# Changing side chains on a minibinder for an ArnR1-like protein

The target is an ArnR1-like winged helix-turn-helix domain-containing protein from unclassified Nitrososphaerota, possibly a single domain of it.

Target sequence: MNPRSRTDIAAQILQAASESITRTSAMYNAFVSYDQLKEYLTILTENGLLEYDRQLQTYRTTEKGLMFVRAYHDPEKHLVKMPQ

Starting minibinder, 82 residues: MPLTPEEKREIRRRVEEEARKLREQMREAAEYYGTSEAVLRELLRKLDRFAEAVIETSRSAEEAVEKLREYAEILLIHIEIN

Computed backbone of the complex, before any changes:
């Protein structure tokens, strides 16, 4: 059994947040502790992969965050949506 | 209209030049963040594959280089996280 990489965890959070979620829901869906979640939410938000809605207290994955998830899986998927 | 051979060569030249600079940036980032050699090697391979894809699909060198830089920015985040 292979432990999840940090990139695996980041991708799971971004996938879960594709439809706006709360901090608690992100923790549950990504199977991370509060401390780990806080670290990932900070890194992902600072890099523009997540955005925080203060009014709703939710996180939603940005377009850049979706690109991160696609690049994590396969670089060729990045190009499928490029116009010719 | 299909690109001329000259236009394709210019796109390749520009993309390969930029990829060289981006690989250097990625190696420097990996050293800074302590990213393992195995992770860096995989990310560099992804950059090279993407570079070939943008050479094949882009209509101009400017378009190809812009796409390559955008993708490399994502890979640099992967380096920081790992």
């Amino acid at each position: 059994m292979n432990p999840r990489s940090r990139t695996d965890i980041a991708a799971q959070i971004l996938q879960a947040a594709s439809e706006s979620i709360t901090r608690t829901s992100a923790m549950y869906n990504a199977f991370v502790s509060y401390d780990q979640l806080k670290e990932y939410l900070t890194i992902l938000t600072e890099n523009g992969l997540l955005e925080y809605d203060r009014q709703l207290q939710t996180y939603r994955t940005t377009e850049k965050g979706l690109m991160f998830v696609r690049a994590y899986h396969d670089p060729e998927k990045h190009l499928v949506k490029m116009p010719q | 209209m299909p690109l001329t051979p000259e236009e394709k060569r210019e796109i390749r030249r520009r993309v390969e030049e930029e990829a060289r600079k981006l690989r250097e940036q990625m190696r420097e980032a990996a050293e800074y963040y302590g990213t393992s050699e195995a992770v860096l090697r995989e990310l560099l391979r992804k950059l090279d594959r993407f570079a070939e894809a943008v050479i094949e699909t882009s209509r101009s060198a400017e378009e190809a280089v812009e796409k390559l830089r955008e993708y490399a920015e994502i890979l640099l985040i992967h380096i920081e996280i790992n």

The target's site has a largely helical part, where nonpolar Ala10, Ile43, Leu44, Leu49, Met67, Phe68 and Ala71 are joined by Arg6, Thr7, Asn47, Lys64 and Tyr72. It continues into a loop rich in charged residues, from Asp74 to His78.

All structures and effects on binding here are computed, not measured. Each candidate is compared with the reference, the best design so far. The first reference is the starting design, which cannot be placed reliably on the target.

## Ile77Ser

Should the binder carry Ile77Ser, its predicted affinity falls. The change replaces a branched hydrocarbon on helix 3 with a small polar group. Lost nonpolar surface may be the cause, but neither design has a trustworthy pose, so contacts cannot tell us. The reference stays.

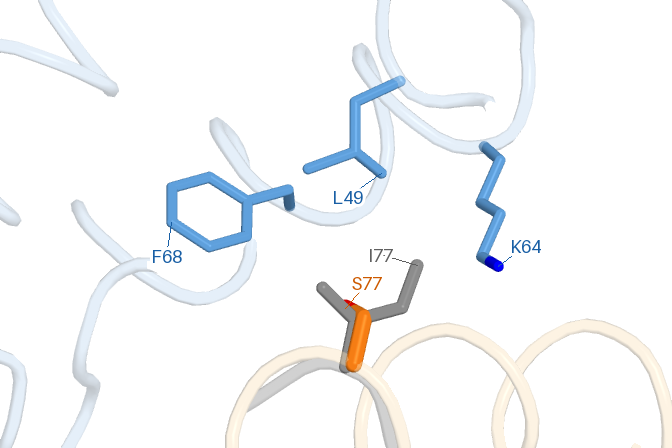
Ile77Ser near target Leu49, Lys64 and Phe68, with the old binder overlaid on the new pose, the old side chain gray, the new one orange and target residues blue. In every panel, a dashed line is a polar contact in that particular model; the text counts only contacts that most of the models share.

## Arg49Trp + Ala53His + Ser60Thr + Asn82Gln

Arg49Trp + Ala53His + Ser60Thr + Asn82Gln is likely an improvement, and a well-defined predicted complex appears. On helix 2, Trp49 rests against target Pro75, a common pairing of rings, while His53 grazes target Gln84. In the binder's loops, Gln82 hydrogen-bonds to target Thr7 and Thr60 makes no consistent contact.

No single change can take the credit. All four carry forward in the new reference.

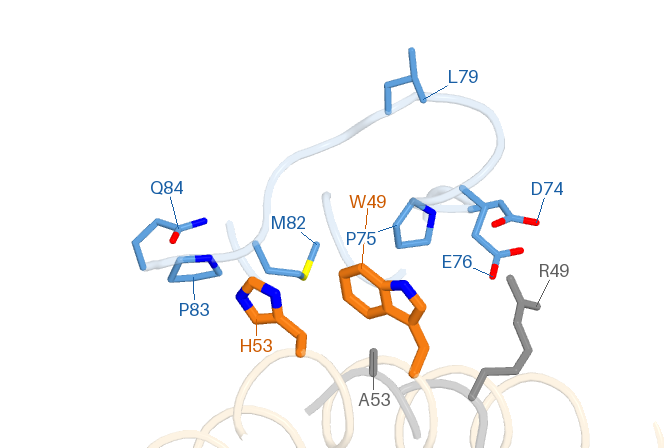
Arg49Trp and Ala53His, with target Asp74, Pro75, Glu76 and Gln84.

## Glu80Ala

As far as predicted binding goes, Glu80Ala is highly detrimental. Glu80, on helix 3, only brushes target Asn47, yet with alanine the binder has no reliable placement. So light a contact does not explain so large a loss. Glu80 stays.

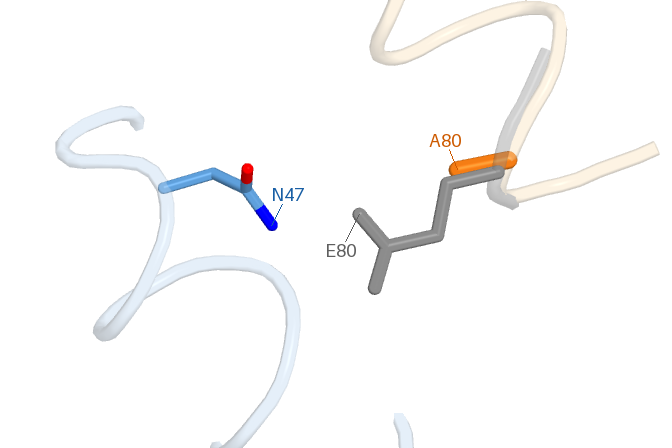
Glu80Ala beside target Asn47.

## Ile81Tyr

Ile81Tyr is expected to weaken binding greatly. At the end of helix 3, Ile81 nestles among target Arg6, Ala10, Ile43 and Phe68, and its backbone hydrogen-bonds to that arginine. The tyrosine candidate finds no convincing pose, perhaps because a long ring with a polar tip fits this mostly nonpolar patch badly.

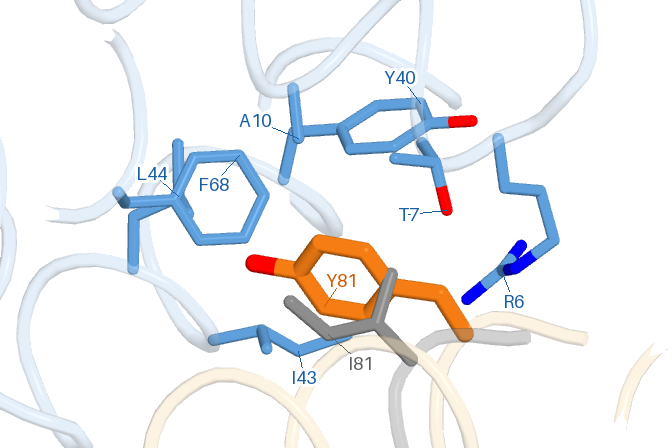
Ile81Tyr among target Arg6, Ala10, Ile43 and Phe68.

## Glu42Asp + Phe50Lys + Tyr71Phe + Leu75Val

For Glu42Asp + Phe50Lys + Tyr71Phe + Leu75Val, the computed verdict is detrimental, and the pose becomes uncertain. In the reference, Glu42 and Phe50 on helix 2 have no regular target partner. On helix 3, Tyr71 lies against target Ala71, which Leu75 just reaches.

Charging position 50 and putting helix-disfavoring valine at 75 might unsettle the binder's own fold, but the effects cannot be separated here. The set is dropped.

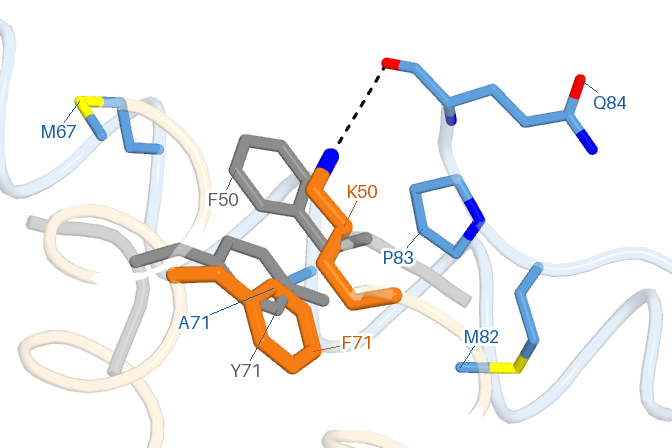
Tyr71Phe and Phe50Lys, with target Met67, Ala71 and Met82.

## His53Asn + Lys67Ile + Glu80Asp + Ile81Val

Should the binder carry His53Asn + Lys67Ile + Glu80Asp + Ile81Val, its modelled affinity falls steeply, and no dependable complex remains. Binder His53 and Glu80 touch the target only lightly, and Lys67 on helix 3 has no lasting contact. That makes the well-packed Ile81 a suspect, since valine offers one carbon less, though any of the other changes may contribute.

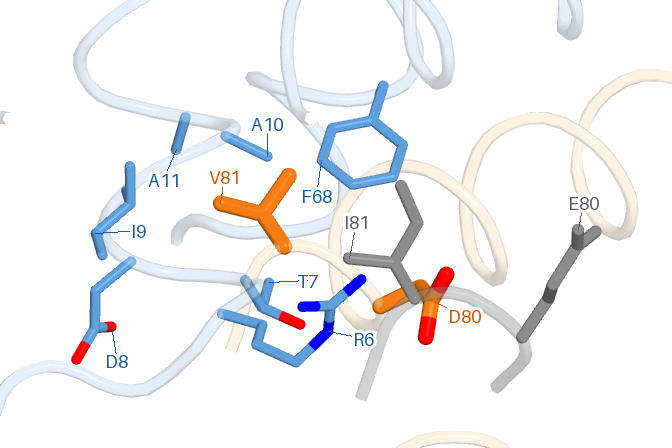
Ile81Val and Glu80Asp overlaid on the earlier design's pose, with target Arg6, Thr7, Ala10 and Phe68.

## Ile81Thr

Ile81Thr is likely a major setback, with no clear predicted pose. Threonine branches as isoleucine does, but it is smaller and would bring a hydroxyl toward target Ala10, Ile43 and Phe68. Together with the tyrosine result, this suggests that the spot needs both nonpolar character and a close match in size.

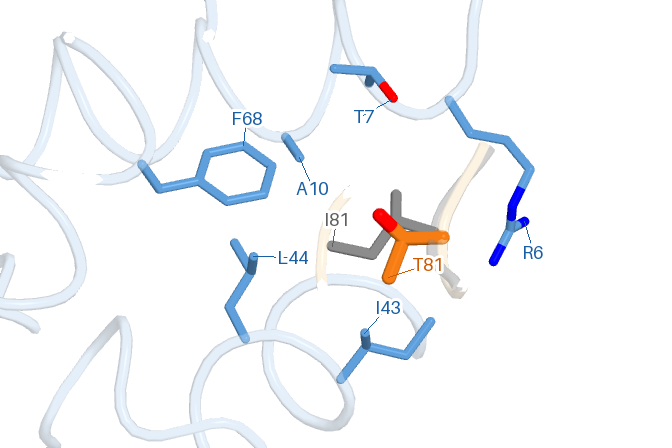
Ile81Thr overlaid on the earlier design's pose, with target Arg6, Ala10, Ile43 and Phe68.

## Lys46Ile + Glu70Asp + Leu75Val + Gln82Lys

For predicted binding, Lys46Ile + Glu70Asp + Leu75Val + Gln82Lys is strongly detrimental. In the reference, Lys46 on helix 2 hydrogen-bonds to the backbone of target Ala71, which binder Leu75 skims. Glu70 on helix 3 leans on target Met67, and binder Gln82 bonds to target Thr7.

The candidate has no settled placement. Isoleucine's side chain cannot donate lysine's hydrogen bond, which is one plausible cause among several.

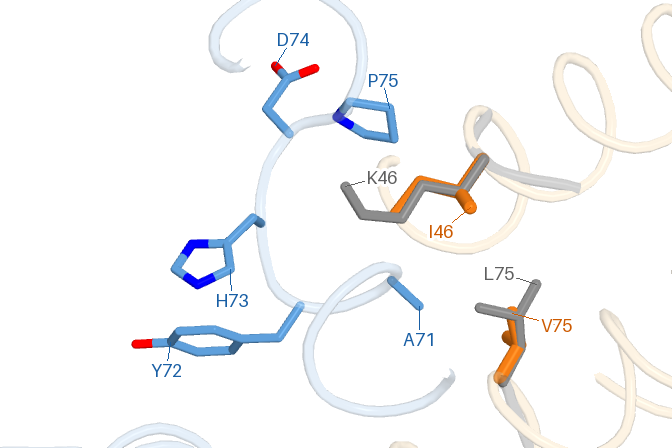
Lys46Ile and Leu75Val overlaid on the earlier design's pose, with target Ala71 through Pro75.

## Lys46Trp

Lys46Trp is expected to weaken binding severely. Position 46 now changes alone, and that is enough to leave the pose in doubt. Lysine's flexible chain delivers a charged amine to the backbone of target Ala71, a reach that a bulky, rigid indole probably cannot copy.

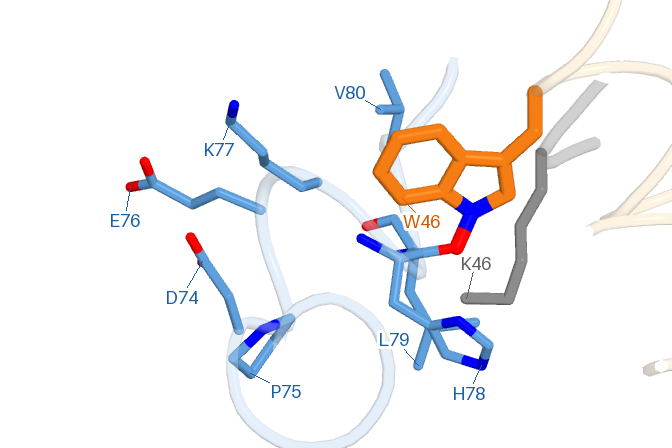
Lys46Trp with target Asp74 through Val80.

## Tyr71Phe

For Tyr71Phe, the computed verdict is inconsequential. Without its hydroxyl, the ring still meets target Ala71, and both it and binder Phe50 pick up contact with target Leu79. The ring seems sufficient here, and the added packing brings no clear gain. The earlier loss with Tyr71Phe therefore probably involves its companion changes. The reference keeps tyrosine.

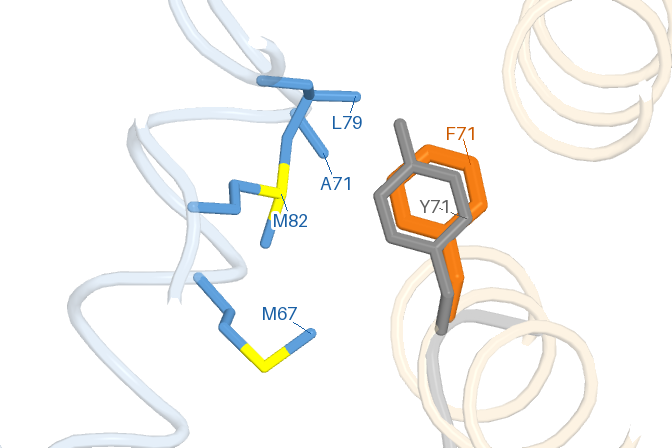
Tyr71Phe with target Met67, Ala71, Leu79 and Met82.

## Glu42Asp + Phe50Met + Ile77Phe + Ile81Val

Should the binder carry Glu42Asp + Phe50Met + Ile77Phe + Ile81Val, its predicted affinity drops sharply, and its placement becomes unreliable. The two helix 2 positions have no stable target contact in the reference. Binder Ile77, however, sits against target Asn47, Leu49 and Phe68, one helical turn from Ile81. Enlarging one isoleucine while shrinking the other may spoil their shared fit around that target ring.

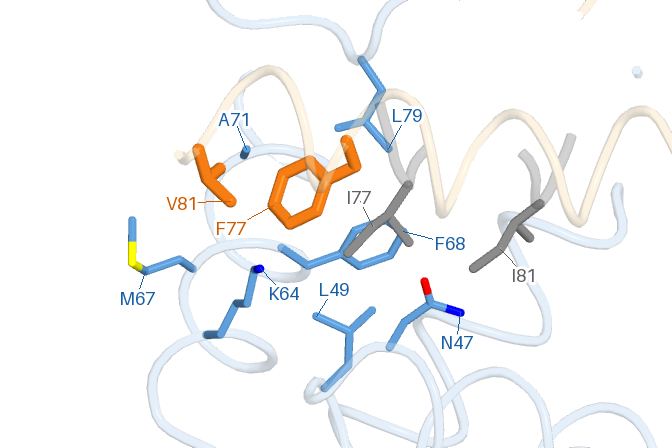
Ile77Phe and Ile81Val, with target Asn47, Leu49, Lys64 and Phe68.

## His53Glu

His53Glu is likely a wash for predicted binding. The faint contact with target Gln84 disappears, as does the packing of binder Trp49 on target Pro75. Neither seems essential in this setting, and position 53 appears peripheral. Histidine remains in the reference.

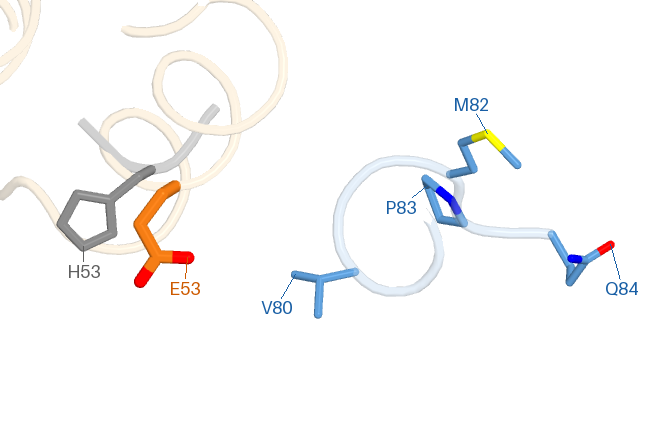
His53Glu with target Val80, Met82, Pro83 and Gln84.

## Lys46Met

As far as modelled binding goes, Lys46Met is very detrimental, leaving no credible pose. Methionine is a useful comparison because it is long and flexible like lysine, but has no amine to offer the backbone of target Ala71. Since it and tryptophan both fare badly, the missing charge or hydrogen bond is a better explanation than bulk alone.

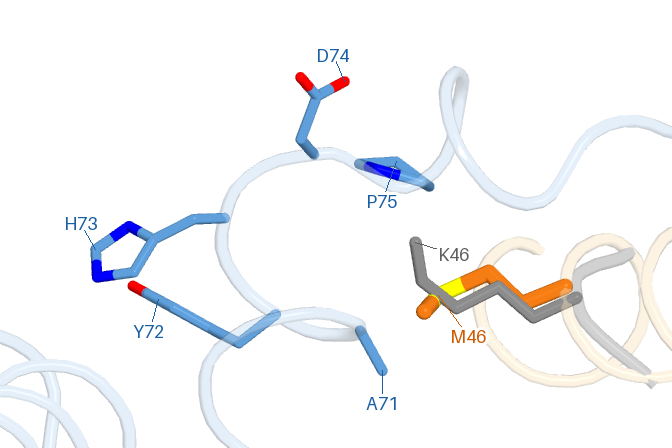
Lys46Met with target Ala71 through Pro75.

## Lys46Glu + Leu75Ala + His78Glu + Gln82Asn

Lys46Glu + Leu75Ala + His78Glu + Gln82Asn is expected to weaken binding greatly, and the complex is poorly defined. In the reference, binder His78 on helix 3 contacts target Phe68 and Tyr72 and hydrogen-bonds to the Phe68 backbone.

The candidate replaces that ring with an acid, reverses the charge at 46, and shortens the side chains that reach target Ala71 and Thr7. Losing binder Lys46 could be enough, so little can be concluded about the rest.

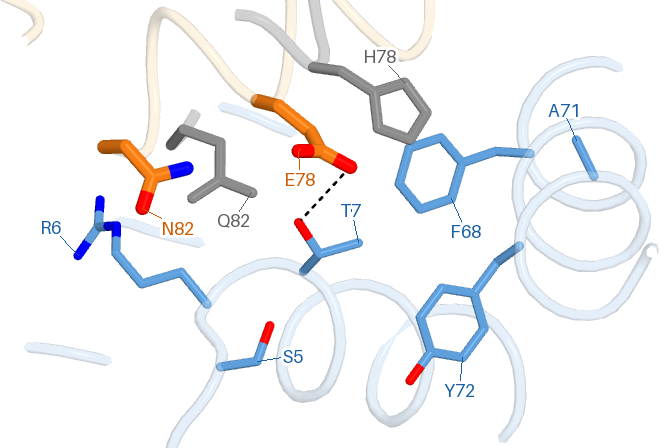
His78Glu and Gln82Asn, with target Arg6, Thr7, Phe68 and Tyr72.

## Glu42Lys

For Glu42Lys, the computed verdict is strongly beneficial. Glutamate at this helix 2 position has no persistent contact, and lysine only just reaches target Glu76. Its neighbors also gain: binder Lys46 adds a hydrogen bond to the backbone of target Asp74, and Trp49 now packs against that residue too.

The charge reversal plausibly turns repulsion from these target acids into attraction, letting helix 2 settle against the loop. Charges can act at a distance, even where direct contact is slight. This candidate becomes the reference.

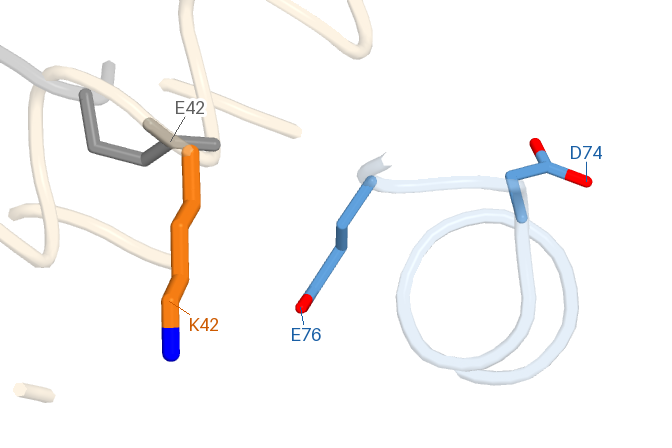
Glu42Lys with target Asp74 and Glu76.

## Lys42Arg + Trp49Phe + Glu73Asn + Ile81Thr

Should the binder carry Lys42Arg + Trp49Phe + Glu73Asn + Ile81Thr, its predicted affinity plunges, and no firm pose emerges. Arginine keeps the positive charge, but phenylalanine offers target Asp74 and Pro75 a smaller ring. On helix 3, asparagine cannot keep Glu73's salt bridge with target Lys64. Because Ile81Thr is already very damaging alone, the cost of the other changes remains unknown.

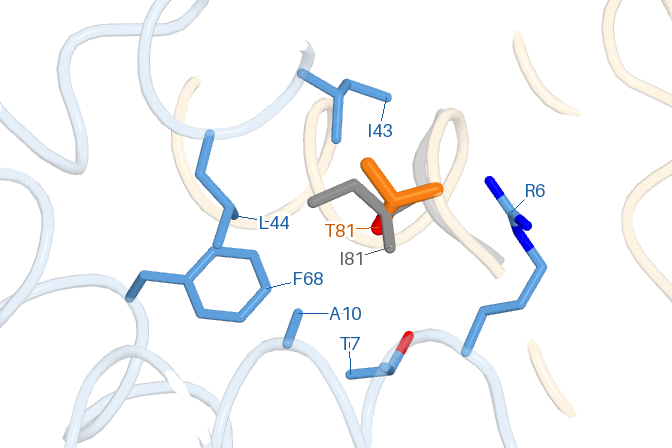
Ile81Thr overlaid on the earlier design's pose, with target Arg6, Ala10, Ile43 and Phe68.

## His78Met

His78Met is likely an improvement in predicted binding. The binder gives up histidine's hydrogen bond to the backbone of target Phe68. Methionine keeps the packing against target Phe68 and Tyr72 and extends it to Thr7 and Ala71. Elsewhere, binder Arg45 gains contact with target Glu76, while binder Ile81 loses touch with target Ala10.

A pliable nonpolar chain may follow this surface well enough to outweigh the lost bond. The change is kept.

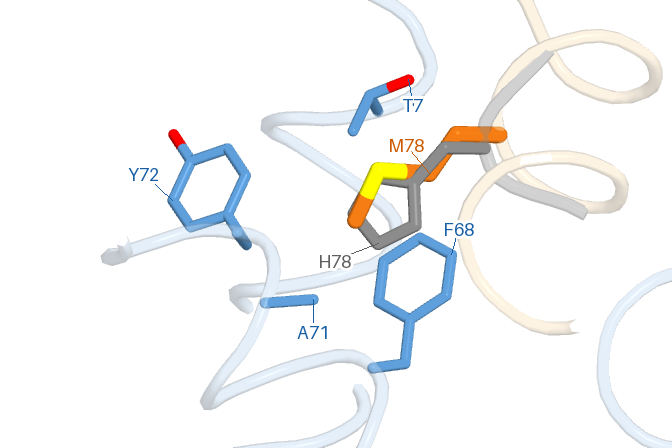
His78Met with target Thr7, Phe68, Ala71 and Tyr72.

## The resulting design

The best design carries Glu42Lys + Arg49Trp + Ala53His + Ser60Thr + His78Met + Asn82Gln. It is predicted to bind far better than the start, with a confidently modelled interface.

Final sequence: MPLTPEEKREIRRRVEEEARKLREQMREAAEYYGTSEAVLRKLLRKLDWFAEHVIETSRTAEEAVEKLREYAEILLIMIEIQ

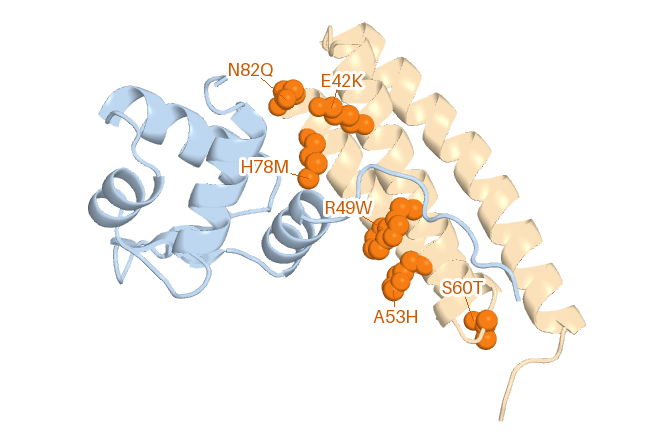
The whole final complex, with the target pale blue, the binder pale orange and side chains that differ from the start as orange spheres.

## What this target wants from a binder

The predictions favor a nonpolar face on helix 3, with Ile74, Ile77, Met78 and Ile81 gathered around target Phe68. Isoleucine fares best of the residues tried at 77 and 81, and methionine outdoes histidine at 78. At the margins, binder Glu73 pairs with target Lys64 and binder Gln82 with target Thr7, though neither is tested alone. Binder Tyr71 packs against target Ala71 and, in the final model, hydrogen-bonds to target Asp74, although phenylalanine serves about as well in an earlier reference.

On helix 2, the predictions favor positive charge facing the target's loop: Lys42 and Arg45 beside target Glu76, and Lys46 bonding to the backbone of target Ala71, Tyr72 and Asp74. Binder Trp49 adds a broad ring over target Asp74 and Pro75, while position 53 seems more tolerant.

They disfavor an acid at binder position 42, loss of the amine at 46, serine at 77, alanine in place of Glu80, and a bulky or polar replacement for Ile81.